# Substitutions in a nanobody against a DUF1844 protein

The target is a DUF1844 domain-containing protein from a Myxococcales bacterium.

Target sequence: MTDQSKTKKSEGSSIDFSGFVLSLAQSAAIDLGDAPHKDTGKVERDLPQAKQTIDILHLLRAKTQGNLDGDETRLLDGLLYQLQISFVEAQQLKK

Starting nanobody (both chains are numbered sequentially, without an antibody numbering scheme): DVQLQASGGGSVQAGGSLRLSCVASQNISNFFMMGWYRQVPGSQRERVALIVKRLTDYAGSVEGRFTISRDNAKNSIYLQMNNLKPEDSAVYYCRAFNSGSYWGQGTQVTVSS

Modelled complex:
């Protein structure tokens, strides 16, 4: 349920935690080669950058422990699981 | 930009089923994540289901009742909605994540008690 007090930002930039972690997961996916870069339209891996983004997600999970609802917890845990698999797969490919 | 067309909404009695479809203008194999969201008037869009490569994620309120699937050959994702409840009534939107985030036009689902 939305109330009016939550919409007072001028630009409607209403970011919730789930939206934030989805955006980080998408950035990691680009660097893992699972999605194209917006600037070039090309798929190019940057595994050091992908690892950094995945580490940020791990840090968020640690710092938010006990403070997430069920939907947020399942999403973050699931995204981290998938990104870890994708990272291992990307390490096995030569660029 | 990506264009998404959602369809399959309609009216159904509580306990019924509907299947939503979302067709993309681009090859969906290029998308890392796609999903379904829903919105009732006056509220923000709520994530219902997400598909991330082989991973699926569901809102707790729909777990066990809804199933998201992907068909790359038809350039589509689907939402199979079983055991529908009046609180599932909403406009349903599909969403794709590529270099940005893209939304389809909504399809209305109305569940009568």
């Amino acid at each position: 349920m939305t109330d009016q007090s939550k919409t007072k930002k001028s630009e409607g930039s209403s970011i919730d935690f789930s939206g934030f972690v989805l955006s980080l997961a998408q950035s990691a996916a680009i660097d893992l080669g699972d999605a194209p870069h917006k600037d070039t339209g090309k798929v190019e891996r940057d595994l050091p950058q992908a690892k950094q983004t995945i580490d940020i997600l791990h840090l968020l999970r640690a710092k938010t422990q006990g403070n997430l609802d069920g939907d947020e917890t399942r999403l973050l845990d699931g995204l981290l699981y998938q990104l870890q698999i994708s990272f291992v797969e990307a390490q096995q490919l030569k660029k | 930009d990506v264009q998404l067309q959602a369809s399959g909404g309609g009216s159904v009695q509580a306990g019924g089923s509907l299947r939503l479809s979302c067709v993309a203008s681009q090859n969906i194999s290029n998308f890392f994540m796609m999903g379904w969201y829903r919105q009732v008037p006056g509220s923000q869009r709520e994530r219902v289901a997400l598909i991330v490569k082989r991973l699926t994620d569901y809102a707790g309120s729909v777990e066990g009742r809804f199933t998201i699937s992907r068909d790359n050959a038809k350039n589509s994702i689907y939402l199979q909605m079983n055991n529908l409840k009046p609180e599932d009534s909403a406009v349903y939107y599909c969403r794709a994540f590529n270099s940005g985030s893209y939304w389809g036009q909504g399809t209305q689902v109305t569940v009568s008690s």

Every structure, gain, loss and neutral effect described here is a computational estimate rather than a measurement.

## Trial 1: N98Y

The binder's N98, in CDR3, makes a backbone hydrogen bond to target Q26 and rests against target P36. Predicted affinity for the target improves after N98Y, and the substitution is carried forward.

Y98 keeps the same partners. Elsewhere, binder Q44 and F97 reach target S13 and Q26 respectively, while binder K53 loses its salt bridge to E89. An aromatic ring may suit the proline surface, but the contacts offer no clear explanation.

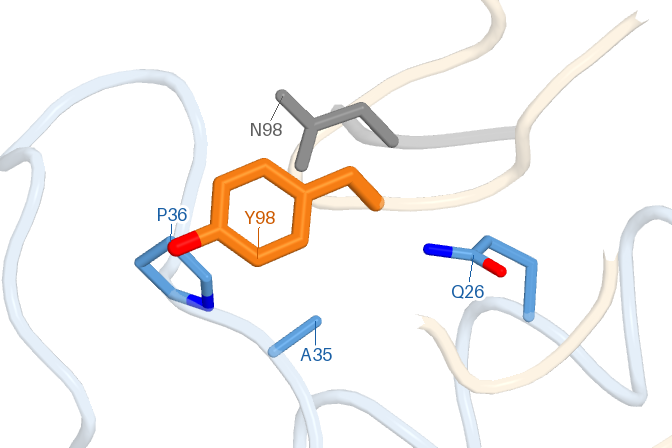
N98Y beside target Q26, A35 and P36, with the old side chain gray, the new one orange and target residues blue. Throughout, dashed lines are the polar contacts of just the one model drawn; the discussion ignores those that don't recur across predictions.

## Trial 2: A59W+F97N

In the binder, A59 of CDR2 grazes target D71 and R74, and F97 of CDR3 lies against target Q26. Modeled together, A59W+F97N appears to impair binding severely, so the N98Y design stays.

W59 meets target D71 and L75, and N97 hydrogen-bonds to Q26. However, the binder moves, and its F32 and V52 lose target Q82. The large tryptophan may force this movement, though the two substitutions are not separated.

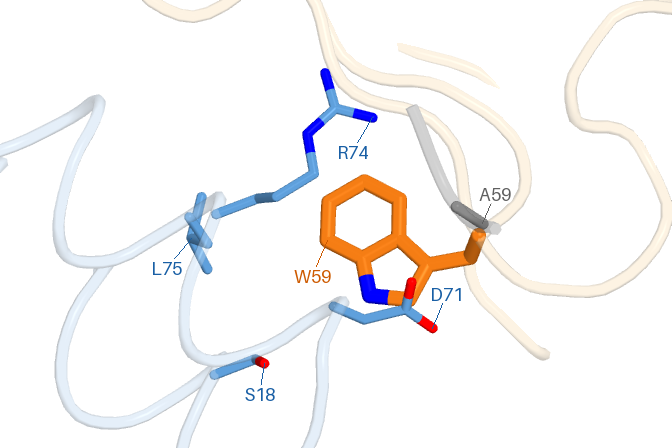
A59W with target S18, D71, R74 and L75.

## Trial 3: K53L+S101D

The binder's K53, in CDR2, forms a salt bridge with target D34 and touches Q82. Its S101, in CDR3, has no lasting contact. K53L+S101D leaves the predicted hold on the target tighter than in the best design so far, and both are kept.

L53 sits against target D34 and Q82, while D101 stays clear of the target. The binder resettles, bringing its N30 to target P36 and its F32 to Q26. A compact nonpolar side chain may fit position 53 better than a flexible charged one, although D101 could contribute indirectly.

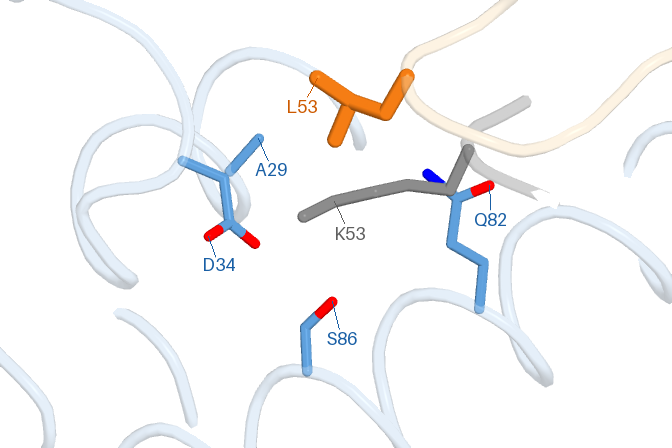
K53L with target A29, D34, Q82 and S86.

## Trial 4: F32L+L55K+Y98H

Binder F32, in CDR1, covers L22, A25, Q26 and A29 on a target helix. Binder L55, in CDR2, lies on G78 and L79 of another helix and has a backbone hydrogen bond to Q82, while Y98 contacts target Q26 and P36. With F32L+L55K+Y98H, binding is expected to fall far below that of the best design so far, and the variant is dropped.

The binder cannot be placed reliably, so there are no new contacts to read. Shrinking F32 and putting a charge against a nonpolar patch are both plausible causes.

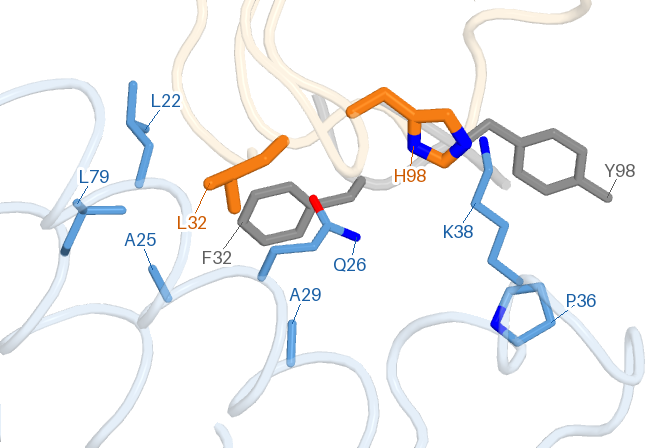
F32L and Y98H with target L22, A25, Q26, A29, P36, K38 and L79.

## Trial 5: N30S+L53K+Y98N

The binder's N30, in CDR1, touches target P36, its L53 meets D34 and Q82, and its Y98 meets Q26 and P36. N30S+L53K+Y98N greatly compromises predicted affinity and is not kept.

K53 forms salt bridges with target D34 and E89, but neither S30 nor N98 holds P36, and binder V52 and L55 lose their backbone hydrogen bonds to target Q82. The charge pairs apparently cannot make up for these losses.

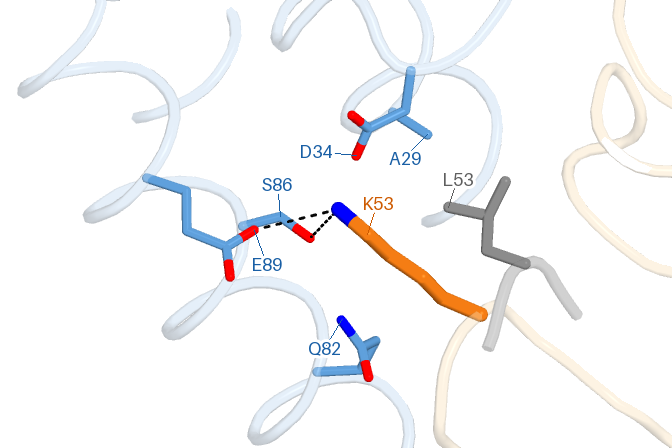
L53K with target A29, D34, Q82, S86 and E89.

## Trial 6: L53K+D57F+Y98N

Binder D57, in CDR2, rests on target L75, while L53 contacts target D34 and Q82 and Y98 contacts Q26 and P36. Per the model, L53K+D57F+Y98N probably impairs recognition of the target by a wide margin. The trial 3 design stays.

F57 spreads over target R74, L75 and G78, K53 makes no salt bridge, and N98 lets go of P36. The binder also moves, and its R47 loses a hydrogen bond to the target D71 backbone. Both reversions are shared with trial 5, which casts suspicion on them without clearing F57.

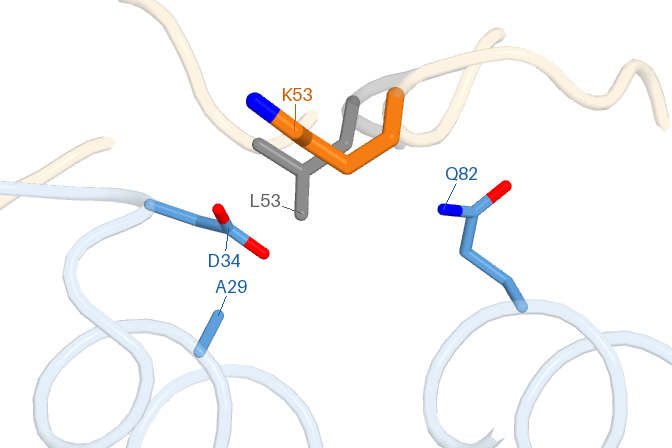
L53K with target A29, D34 and Q82.

## Trial 7: N30S+D57F

Binder N30 lies against target P36, and binder D57 against target L75. Computed affinity after N30S+D57F is sharply reduced, and neither is adopted.

S30 still touches P36, and F57 covers target R74, L75, G78 and L79. Meanwhile, binder L55 loses L79 and its backbone bond to Q82, and binder R47 loses L75. The phenyl ring may be crowding its neighbors off the helix.

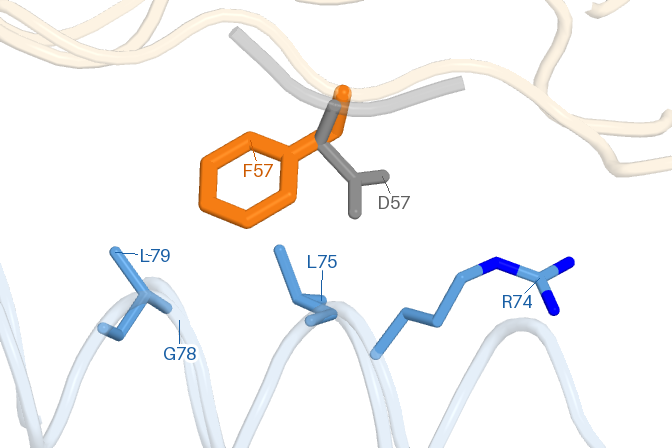
D57F with target R74, L75, G78 and L79.

## Trial 8: N30S+D57W+F97S

Binder N30 touches target P36, D57 touches target L75, and F97 lies across target L22 and Q26. Here the modeled change, N30S+D57W+F97S, appears to enhance binding, and all three are carried forward.

W57 lies against target D71, R74 and L75 and hydrogen-bonds to the D71 backbone, while S30 and S97 only brush the target. The binder's framework R47 trades its contacts with D71 and L75 for a salt bridge to target D16. Tryptophan offers a broad nonpolar face and a hydrogen-bond donor that phenylalanine lacks. This may explain the contrast with trial 7, but F97S also differs between them.

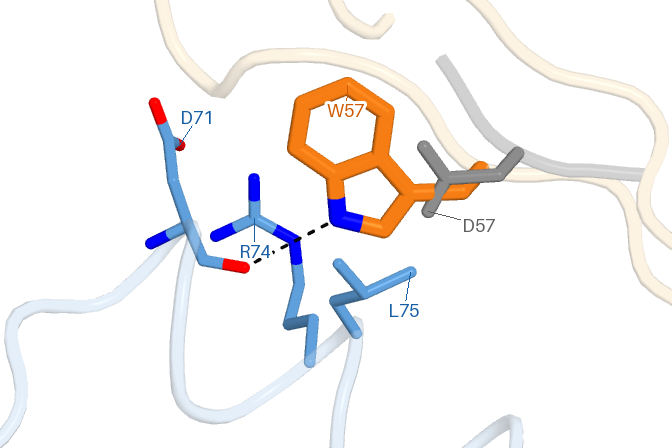
D57W with target D71, R74 and L75.

## Trial 9: Y58Q

The binder's Y58, in CDR2, hydrogen-bonds to target R74 through its backbone. Y58Q leaves the predicted hold about as it was, so Y58 stays.

Q58 makes the same bond, which probably depends little on the side chain. Binder E63 loses its salt bridge to R74 at no evident cost.

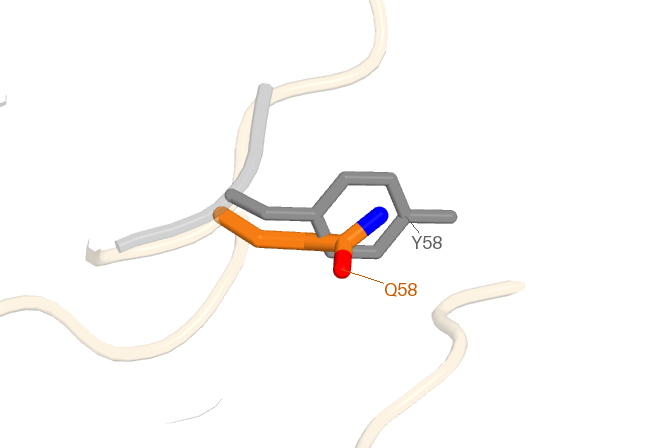
Y58Q, with no target residue near enough to be drawn.

## Trial 10: Y98N

Binder Y98 has a backbone hydrogen bond to target Q26 and leans on P36. For the Y98N variant, binding is expected to stay level with the best design so far, which is retained.

N98 keeps the backbone bond and loses P36, while binder S99 picks up target K38. The benefit of tyrosine in trial 1 thus seems to depend on the surrounding design. This also makes L53K the likelier of the shared liabilities in trials 5 and 6, though their background differs.

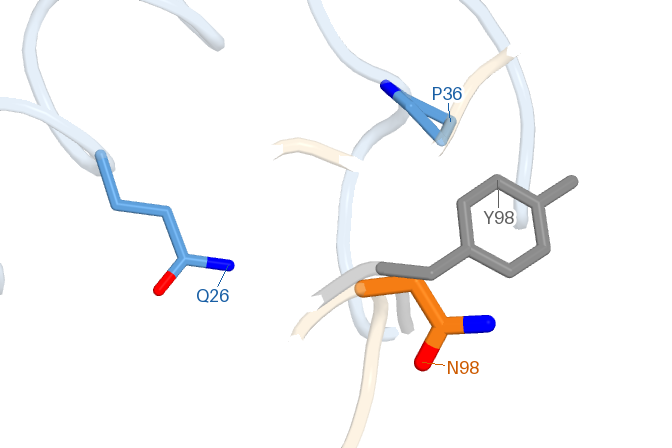
Y98N with target Q26 and P36.

## Trial 11: R54H

The binder's R54, in CDR2, has a hydrogen bond to target S86 and a salt bridge to E89. R54H largely spares predicted affinity, and without a gain it is not adopted.

H54 gives up both interactions and settles against target Q82. Either the polar pairs add little, as is common when water competes for them, or the new contact compensates.

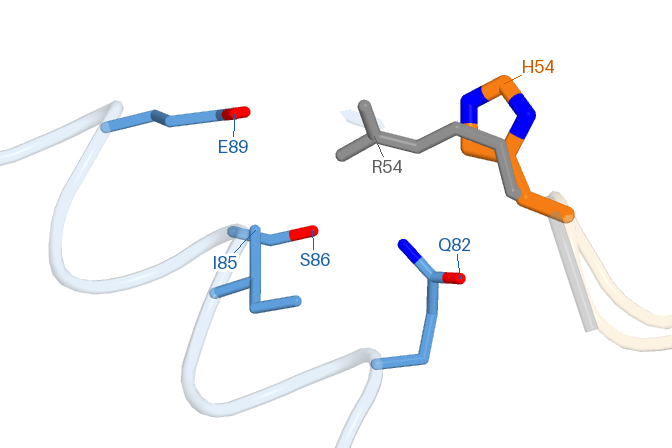
R54H with target Q82, I85, S86 and E89.

## Trial 12: L50G

Binder L50, in CDR2, makes only glancing contact with target L22 and L75. Per the model, L50G probably impairs recognition of the target, so leucine stays.

G50 has no persistent contact, and the direct loss seems too small to explain the result. Glycine may leave a cavity near the target's leucines or loosen the strand that supports CDR2.

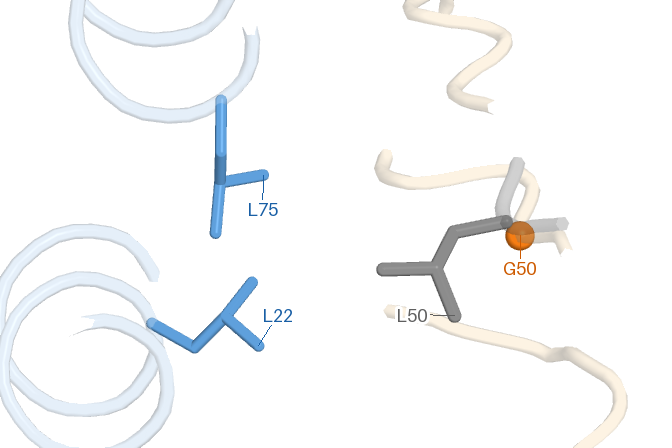
L50G with target L22 and L75.

## Trial 13: F32T+L53S+L55Y

Binder F32 covers target A25, Q26 and A29, L53 meets target A29, D34 and Q82, and L55 lies on target G78 and L79. Predicted affinity is reduced after F32T+L53S+L55Y, and the set is discarded.

T32 hydrogen-bonds to target Q26 but leaves both alanines, and S53 only skims D34. Y55 extends along the helix and bonds to the target R74 backbone, while binder Y98 loses its bond to Q26. Lost nonpolar cover around A25 and A29 may outweigh the new hydrogen bonds.

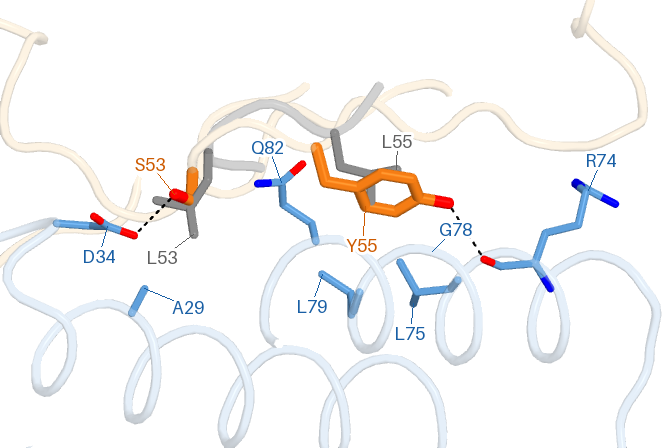
L55Y and L53S with target A29, D34, R74, L75, G78, L79 and Q82.

## Trial 14: L53K+W57F

Binder L53 touches target A29, D34 and Q82, and binder W57 lies on D71, R74 and L75, bonded to the D71 backbone. When modeled, L53K+W57F appears to weaken binding drastically and is set aside.

K53 pairs with target D34 but leaves A29, and F57 loses D71. The binder shifts, pulling its M33 and V52 off target L22 and its L55 off L79. Every trial introducing K53 or F57 so far fares much worse, which suggests that both fit poorly, though neither is tested alone.

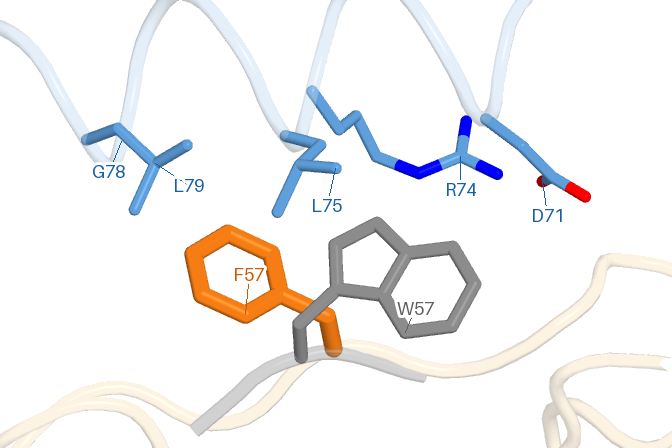
W57F with target D71, R74, L75, G78 and L79.

## Trial 15: V52L+L53N

Binder V52, in CDR2, sits against target L22 and L79, and its neighbor L53 against A29, D34 and Q82. V52L+L53N leaves the computed hold far looser than in the best design so far and is not kept.

L52 hardly reaches L79, N53 has no stable partner, and binder F32 comes away from target A25, Q26 and A29. A longer side chain at 52, a polar one at 53, or both may unseat this nonpolar cluster.

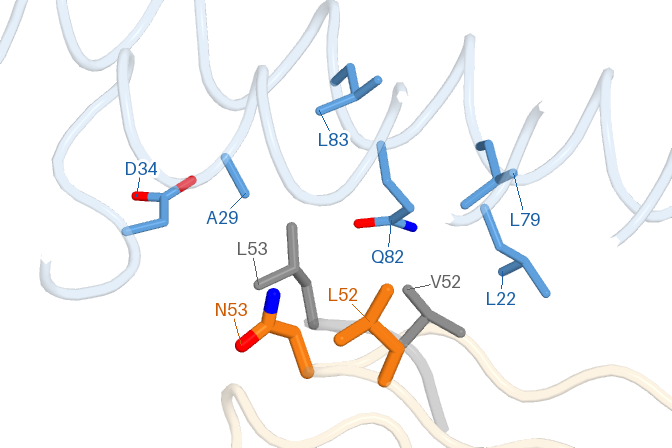
L53N and V52L with target L22, A29, D34, L79, Q82 and L83.

## Trial 16: M33E

The binder's M33, in CDR1, rests against target L22. With M33E, binding is expected to remain about level, and methionine is retained.

E33 only grazes L22, but binder F32 takes up contact with that leucine and binder S97 gains a hydrogen bond to target Q26. These adjustments may offset the loss.

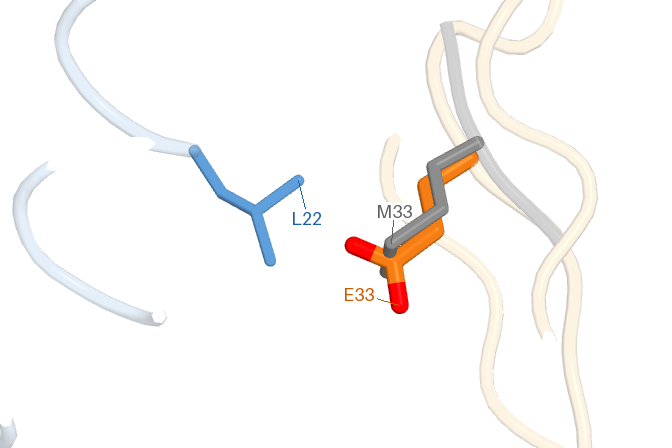
M33E with target L22.

## The final design

The best design overall comes from trial 8 and carries N30S+K53L+D57W+F97S+N98Y+S101D. It is predicted to bind far better than the starting nanobody, and its interface is modeled with confidence.

Final sequence: DVQLQASGGGSVQAGGSLRLSCVASQNISSFFMMGWYRQVPGSQRERVALIVLRLTWYAGSVEGRFTISRDNAKNSIYLQMNNLKPEDSAVYYCRASYSGDYWGQGTQVTVSS

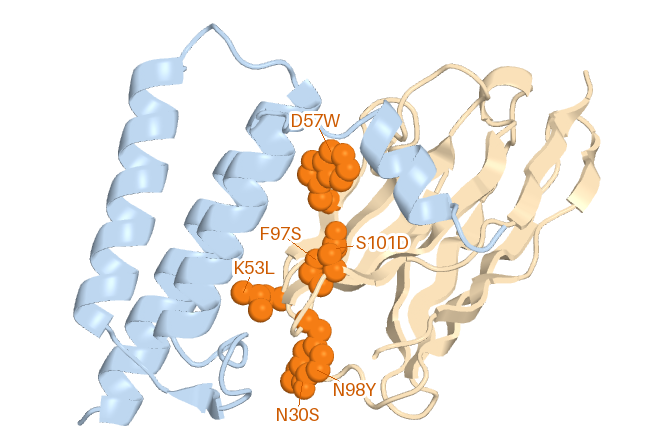
The whole final complex, with the target pale blue, the binder pale orange and side chains that differ from the start as orange spheres.

## What this target wants from a binder

The predictions favor nonpolar cover of the target's helices, supplied mainly by CDR1 and CDR2. That means binder F32 over target A25, Q26 and A29, a compact V52 against L22 and L79, L53 between A29, D34 and Q82, and L55 on G78 and L79. At binder position 57 they favor tryptophan, which covers target R74 and L75 while bonding to the D71 backbone. Most of these preferences are inferred from combined substitutions. The value of L50 is shown alone, despite its light contact.

Backbone hydrogen bonds from binder positions 58 and 98 to target R74 and Q26 survive changes of side chain, and positions 33 and 54 each tolerate the replacement tried. Binder R47, R54 and E63 form salt bridges with target D16, E89 and R74, but the latter two appear dispensable.

The predictions disfavor glycine at binder position 50, along with combinations that shrink F32, put lysine, serine or asparagine at 53, or put phenylalanine at 57. A59W+F97N is also best avoided. New salt bridges and hydrogen bonds are not predicted to pay off when they come at the expense of the nonpolar fit.